Side-chain variants of a minibinder against a fungal CoA-binding domain protein

The target is a CoA-binding domain-containing protein from Agaricomycetes: MSTSTKSVRDIERTFLASPSFAVVGASKDTSKFGTKVLNWYKVRSFQVTPVHPREAELEGIPTISAISDLPSPTETSISIITPPKVTLGIVQKAKELGVPALWLQPGAEDDTVIQYIKDNGLEDRVIYGGPCILVDGDEIVRSLL

The starting design is a 66-residue minibinder: DAERERRRYLREFRRLIARLRREGTPEKLKAAKRLAFLVRLFVESGGEDPEFFEFMKNFYEQIRKL

Co-folded model of the target and the binder:
Amino acid sequence: MSTSTKSVRDIERTFLASPSFAVVGASKDTSKFGTKVLNWYKVRSFQVTPVHPREAELEGIPTISAISDLPSPTETSISIITPPKVTLGIVQKAKELGVPALWLQPGAEDDTVIQYIKDNGLEDRVIYGGPCILVDGDEIVRSLL
Amino acid sequence: DAERERRRYLREFRRLIARLRREGTPEKLKAAKRLAFLVRLFVESGGEDPEFFEFMKNFYEQIRKL
Repeated sequence: MSTSTKSVRDIERTFLASPSFAVVGASKDTSKFGTKVLNWYKVRSFQVTPVHPREAELEGIPTISAISDLPSPTETSISIITPPKVTLGIVQKAKELGVPALWLQPGAEDDTVIQYIKDNGLEDRVIYGGPCILVDGDEIVRSLL
Repeated sequence: DAERERRRYLREFRRLIARLRREGTPEKLKAAKRLAFLVRLFVESGGEDPEFFEFMKNFYEQIRKL
């Protein structure tokens, strides 16, 4: 039984209503899942920041090296497209920073990540378990208009 | 080897998609749509990206329990 007080759709709406976004997991390779997610934001004119430890820019957008470098972390919701062990560290740091919502893309989490979310009271602000912004994101955006 | 593993998993992904569509609950239909989309994206990207393949395997392991 879920301990969440919000539906997944409610969490998705809250996520996409954020004033700014960050993407962890994009690269220079435009065919990669994370880069497709970055471009989903870009072509829709969302305010989005790619997070990458080594690249200075991705898809024409200046990067930051880590989410701890976000100028306004409490106003920035984060899309995560990383291997589950990397995802766990990002979720932990995002919790510390007061990031309002997280969207874990399909395959970015495992049972350990999911258990952390449940044990730490994050179920109402983390999208996990299958929702994909590339599949579902436009429907959610339309519901906000 | 890597190619043989990929072929085995692609068969398993397609079997799971078919099962979830037959069972047909809203949750299962959404999961099937998402996995089918990821498979299409993987193939369109050359069908060999080991990182993307790991994302698909991770997702498969989560939804095959449905």

The binder meets the target with its second and third helices. Helix 2 lies against target Phe33, Lys36 and the stretch from Gly130 to Asp136. Helix 3 also reaches target Phe33 and covers the loops around Ile81 and Gly107, while two acidic binder residues pair with target Lys32. All structures and changes in binding are computed predictions, not laboratory measurements.

The first mutant is Phe55Leu, in helix 3, where the original ring touches target Phe33, Ile81, Thr82, Gly107 and Ala108. Predicted affinity rises sharply, and the edit is carried forward. Leucine itself touches only Gly107, but binder Leu38, Ser45 and Asn58 gain packing against target Pro106, Ser31 and Pro84, respectively. The smaller side chain may let both helices settle more closely onto the site.

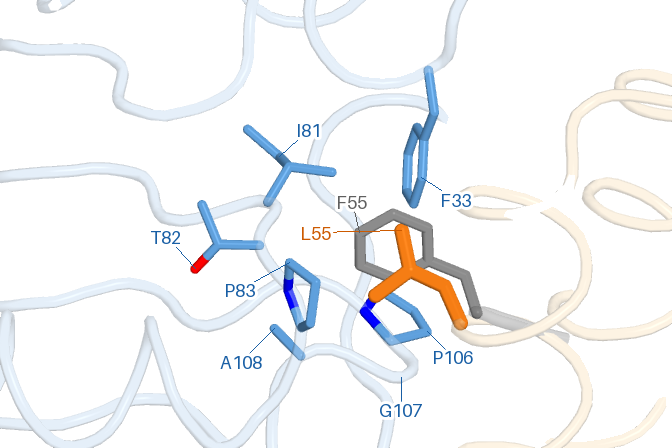
Phe55Leu near target Phe33, Ile81 and Gly107, with the old side chain gray, the new one orange and target residues blue. Each close-up shows one of several predicted models, with close polar atoms joined by dashes; the text follows the consensus of the predictions, so the two can differ.

Phe59Tyr adds a hydroxyl to a helix 3 ring that rests on target Pro106 and Gly130. This mutant is a poorer predicted binder than the best design so far. Tyrosine keeps both contacts, but binder Gln62 no longer lies against target Glu109. The hydroxyl may be awkward to accommodate on this mostly nonpolar patch.

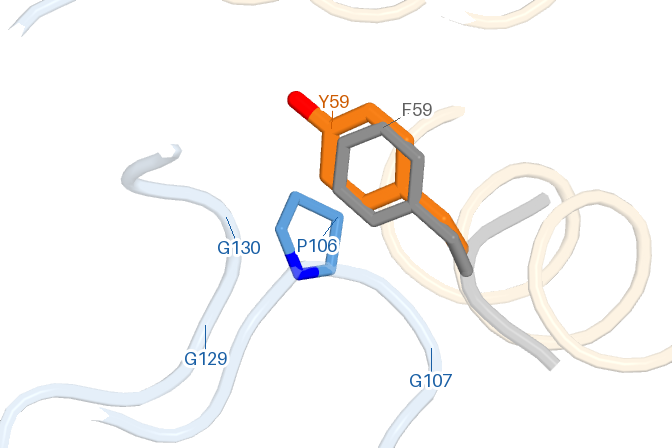
Phe59Tyr beside target Pro106, Gly107, Gly129 and Gly130.

In helix 2, Ser45Leu replaces a small polar residue that contacts target Ser31. The calculation strongly disfavors it. Leucine still meets Ser31, and binder Glu51 and Gln62 gain polar contacts, but helix 2 loses its packing against target Val135, Phe33 and Lys36. A branched hydrophobic group here probably shifts the helix out of place.

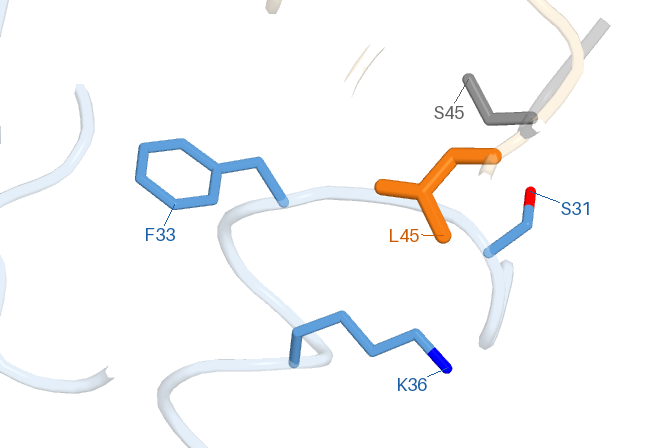
Ser45Leu with target Ser31, Phe33 and Lys36.

Met56Leu changes a helix 3 residue that has no consistent contact with the target. The mutant comes out ahead in the prediction and becomes the best design so far. Leucine has no consistent partner in this model either, and two links disappear: a hydrogen bond from binder Arg34 to target Gly130 and a salt bridge from binder Lys65 to target Asp111. The contacts do not explain the gain.

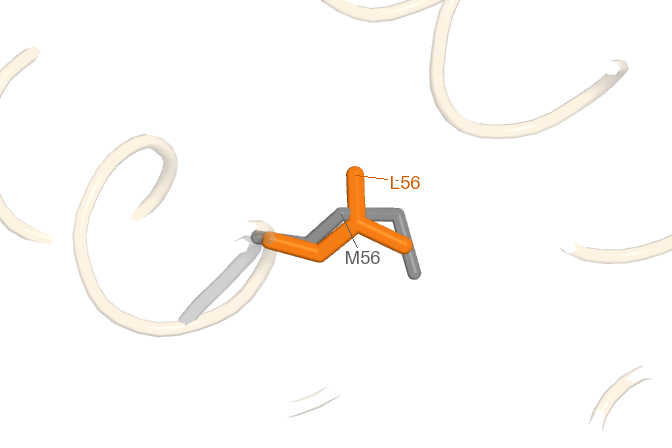
Met56Leu, with no target residue near enough to be drawn.

Phe52Asp, near the start of helix 3, exchanges a ring lying against target Phe33 for a short acid. The edit is predicted to stabilize the complex and is kept. Aspartate contacts target Lys32 and Phe33 and hydrogen-bonds to the Phe33 backbone. Binder Phe42 now reaches that phenylalanine too, and binder Glu51 pairs with Lys32, although binder Asp49 comes near the like charge of target Asp29. The backbone hydrogen bond plausibly anchors this end of the helix.

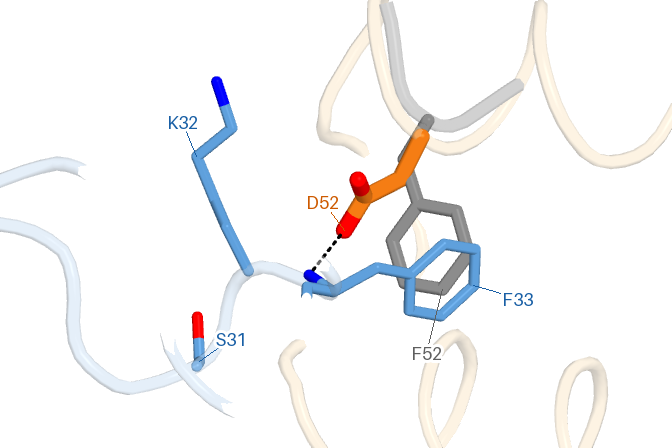
Phe52Asp next to target Ser31, Lys32 and Phe33.

At the same position, Asp52Leu puts a nonpolar group of similar shape where the acid meets target Lys32 and Phe33. Predicted affinity falls steeply, so aspartate stays. Leucine touches only Phe33 and makes no hydrogen bond, and binder Phe42 and Leu56, both resting on that ring in the Asp52 design, lose contact with it. With phenylalanine and leucine both behind aspartate, the position seems to call for a hydrogen-bond acceptor.

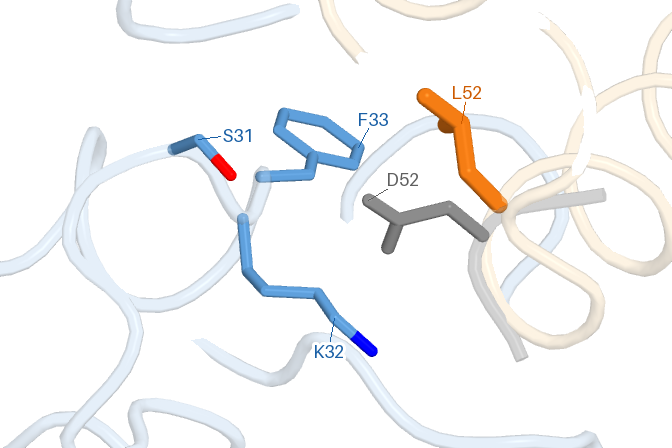
Asp52Leu next to target Ser31, Lys32 and Phe33.

Gln62Lys alters a residue late in helix 3 that lies against target Glu109 and hydrogen-bonds to its backbone. The prediction is essentially unchanged, and glutamine is retained. Lysine contacts target Gly129 instead and forms no salt bridge with Glu109. The glutamine hydrogen bond appears dispensable, or else the new contact offsets its loss.

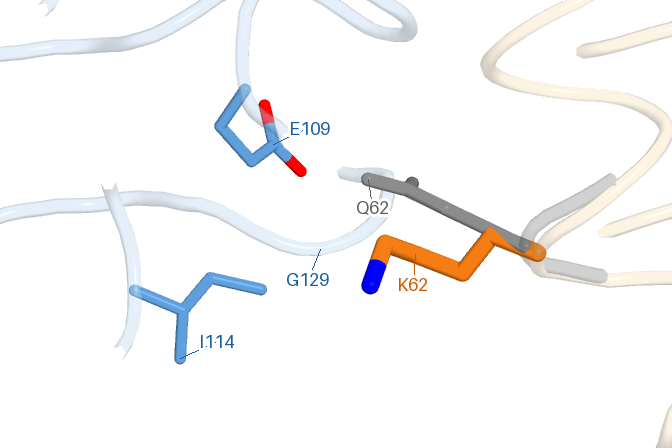
Gln62Lys among target Glu109, Ile114 and Gly129.

Ser45Glu places a long acidic side chain where the binder's serine touches target Ser31. It comes out level with the best design so far and is not adopted. Glutamate keeps that contact and forms a salt bridge with target Lys36, while binder Asp49 loses its bridge to target Lys32. The two changes may cancel. Given the leucine result, polarity or flexibility seems to matter more here than small size.

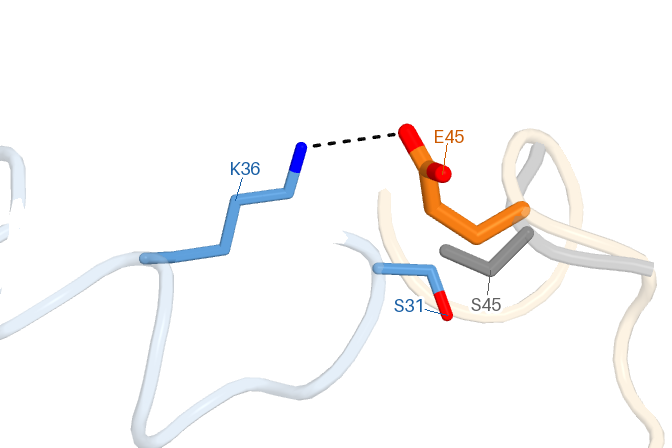
Ser45Glu with target Ser31 and Lys36.

Lys33Met removes the charge from a binder helix 2 residue that leans on target Val135. Predicted affinity holds steady, and lysine stays. Methionine makes the same contact, which suggests that the valine needs only the hydrocarbon part of the side chain.

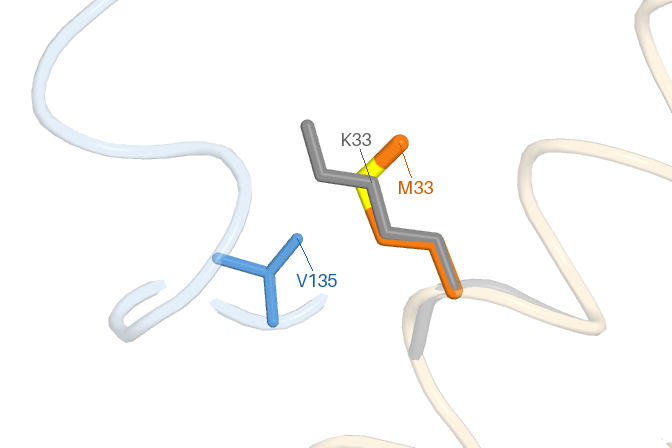
Binder edit Lys33Met beside target Val135.

Lys33Glu reverses the charge of that same neighbor of target Val135. The calculation neither favors nor disfavors it, and it is set aside. Glutamate also rests on the valine, and binder Lys30 gains a salt bridge with target Asp136. Positive, neutral and negative side chains thus fare alike at this position.

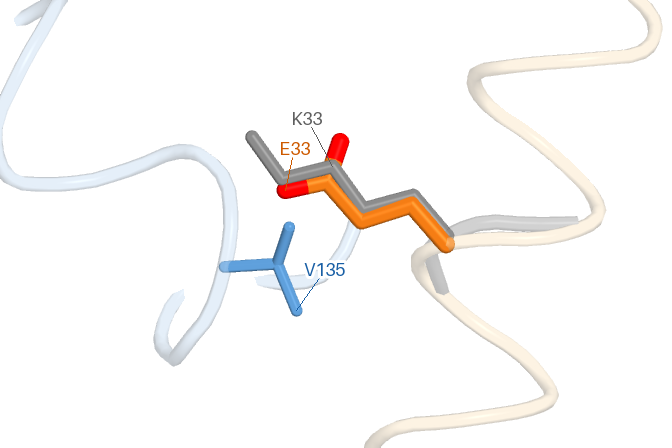
Binder edit Lys33Glu beside target Val135.

Leu55Asp introduces a charge where the binder's leucine now contacts target Gly107 and Ala108. The mutant is a far poorer predicted binder. It cannot be placed reliably on the target, so no new contacts can be described. A likely cause is the cost of stripping water from a carboxylate in a largely nonpolar hollow with no positive partner.

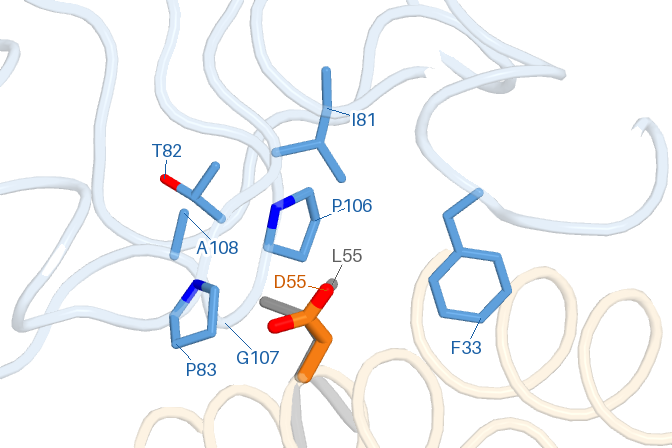
Leu55Asp laid onto the earlier design's pose, near target Phe33, Ile81, Gly107 and Ala108.

Arg34Trp changes a helix 2 residue that runs along target Gly130, Pro131 and Val135 and forms a salt bridge with Asp136. Predicted affinity is about the same, and arginine remains. Tryptophan covers the same three residues and hydrogen-bonds to Asp136, while binder Lys33 and Lys65 gain salt bridges to target Asp136 and Asp111, respectively. Like arginine, it offers a broad surface and a hydrogen-bond donor, which may be why it can substitute.

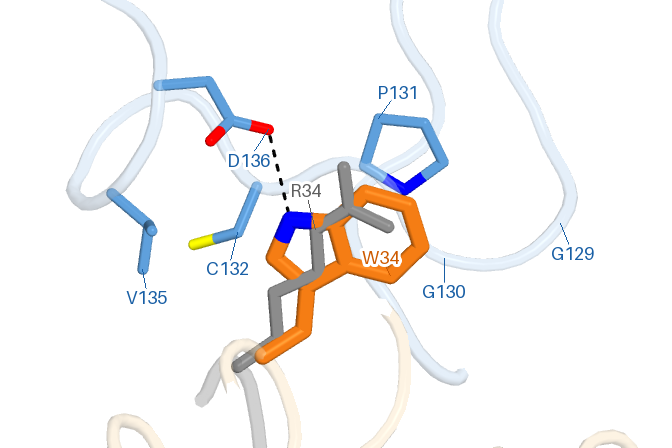
Arg34Trp against target Gly130, Pro131, Val135 and Asp136.

Leu41Ile moves the branch point of a helix 2 side chain that touches target Phe33 and Lys36. The two designs are roughly tied in the prediction, so leucine is kept. Isoleucine reaches both residues, and either shape apparently supplies enough nonpolar surface.

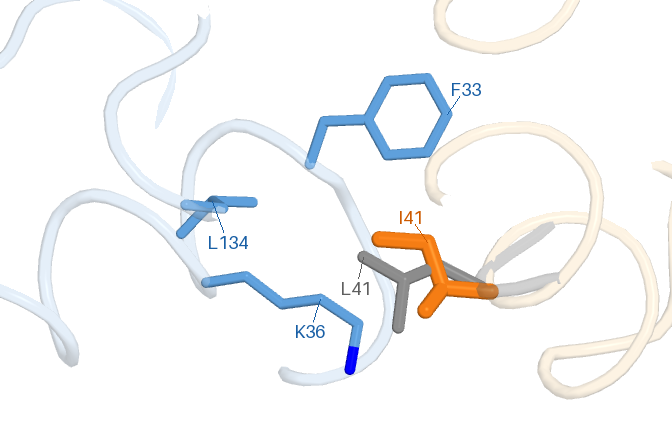
Leu41Ile with target Phe33, Lys36 and Leu134.

One turn earlier in the helix, Leu38Val shortens a side chain that spans target Phe33 and Pro106. This mutant comes out behind in the prediction. Valine only grazes Phe33 and misses Pro106, although binder Lys65 gains a salt bridge with target Asp111. The extra reach of leucine is probably needed to fill this space.

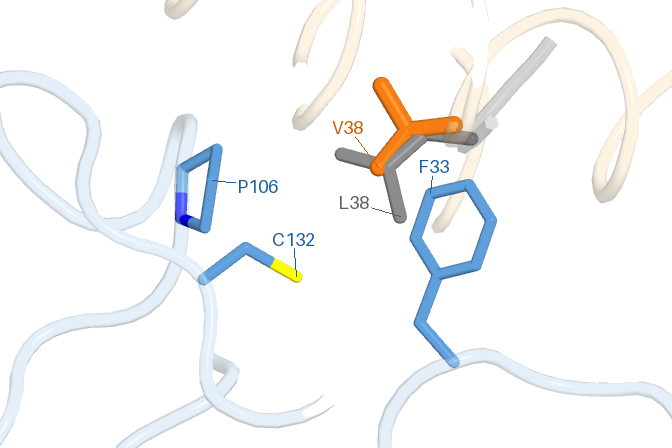
Leu38Val with target Phe33, Pro106 and Cys132.

Asp49Ile lies in the loop between helices 2 and 3, where aspartate forms a salt bridge with target Lys32 but also sits near the negative charge of target Asp29. The edit is predicted to destabilize the complex severely, and the model finds no dependable binding arrangement. Losing the salt bridge may outweigh any relief from repulsion, and a branched hydrophobic residue may also distort the loop.

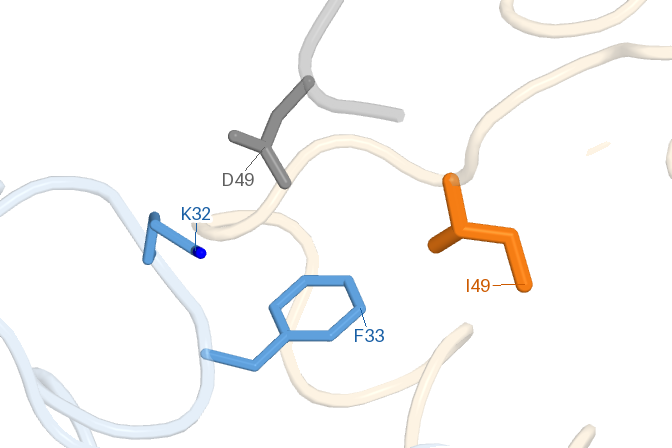
Asp49Ile laid onto the earlier design's pose, beside target Lys32 and Phe33.

Arg34Leu puts a shorter, nonpolar residue in place of the arginine that contacts target Gly130, Pro131, Val135 and Asp136. Predicted affinity falls. Leucine retains only Gly130 and Val135. Binder Lys33 and Phe42 also lose their packing, though binder Leu55 and Lys65 each gain a contact. Leucine lacks the reach and the donor for Asp136 that arginine and tryptophan share, which could account for the difference.

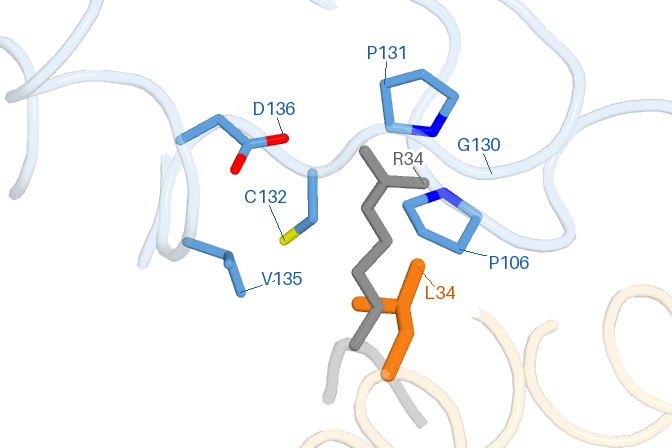
Arg34Leu against target Gly130, Pro131, Val135 and Asp136.

Phe59Val swaps the ring on target Pro106 and Gly130 for a small branched group. It is heavily disfavored by the calculation. Valine reaches only Pro106, and binder Arg34 and Asn58 lose their packing against target Val135 and Pro84, respectively. Together with the tyrosine result, this suggests that the patch suits a large, flat and wholly nonpolar side chain.

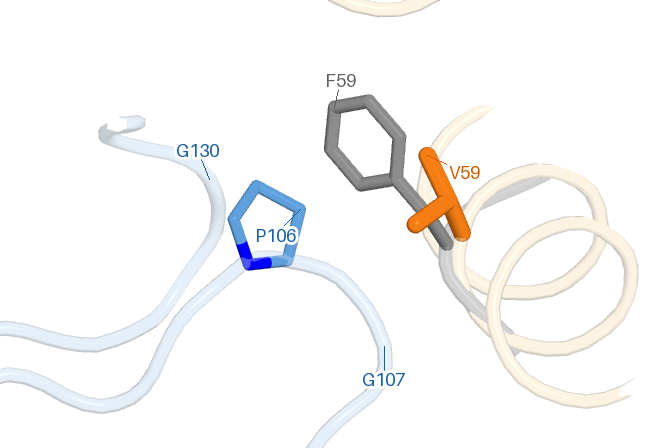
Phe59Val beside target Pro106, Gly107 and Gly130.

In helix 2, Phe42Ile replaces a ring that meets the ring of target Phe33. The result is a poorer predicted binder. Isoleucine hardly reaches Phe33, and binder Leu56 loses contact with it as well. New contacts from binder Asp52 to target Lys32 and from binder Leu55 to target Ile81 apparently do not make up for the looser hydrophobic cluster.

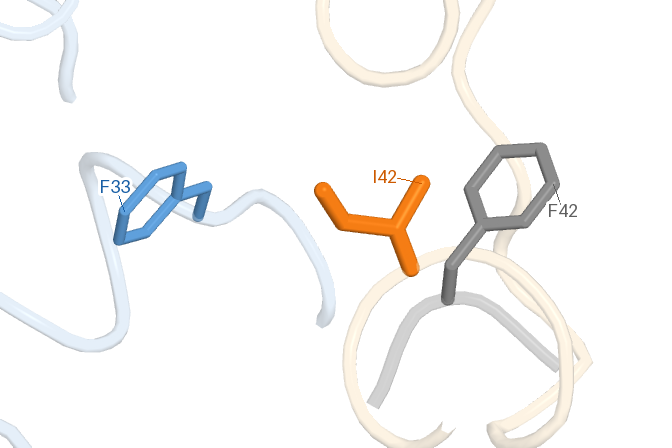
Phe42Ile facing target Phe33.

Leu55Trp installs a two-ring side chain where leucine lies against target Gly107 and Ala108. The mutant comes out far behind in the prediction. Tryptophan contacts target Phe33, Ile81 and Thr82 instead, as the starting phenylalanine also did, while binder Phe42 and Asn58 part from target Phe33 and Pro84, respectively. Both aromatic residues seem to make their own contacts at the expense of their neighbors' fit.

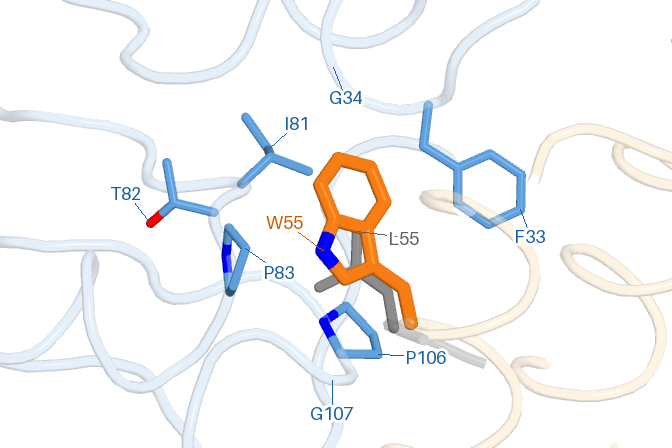
Leu55Trp among target Phe33, Ile81, Thr82 and Gly107.

The best design overall is Phe52Asp + Phe55Leu + Met56Leu, a far better predicted binder than the start, with a confidently modelled interface: DAERERRRYLREFRRLIARLRREGTPEKLKAAKRLAFLVRLFVESGGEDPEDFELLKNFYEQIRKL

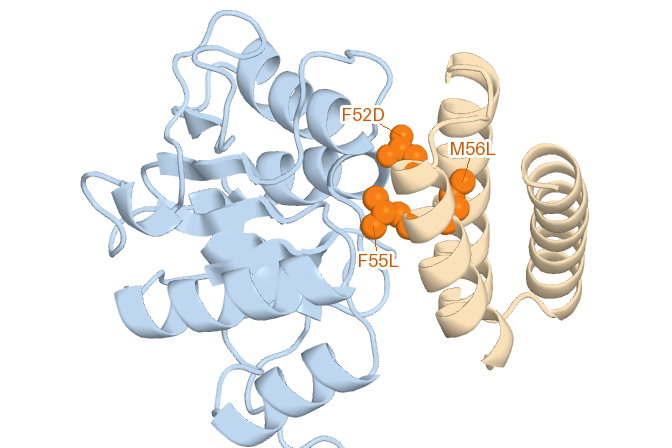
The whole complex, with the target pale blue, the binder pale orange and the side chains of Phe52Asp + Phe55Leu + Met56Leu as orange spheres.

The predictions favor a binder that surrounds target Phe33 with hydrophobic side chains and lies close against the target loops at Pro106 to Ala108 and Gly130. On the binder, that means leucine at 38, phenylalanine at 42 and 59, and leucine or isoleucine at 41. Position 55 does best with a medium-sized aliphatic residue, leucine, and leucine is also preferred to methionine at 56. Smaller branched residues at 38, 42 or 59, a hydroxyl on the ring at 59, and an aromatic or acidic residue at 55 are best avoided.

Around this core, the predictions favor aspartate at binder positions 49 and 52, facing target Lys32 and the Phe33 backbone, and a long hydrogen-bond donor at 34, either arginine or tryptophan, that covers target Pro131 and reaches Asp136. Binder position 45 accepts serine or glutamate. The aliphatic replacements tried at these four positions all lower predicted affinity, whereas binder positions 33 and 62 tolerate changes of charge.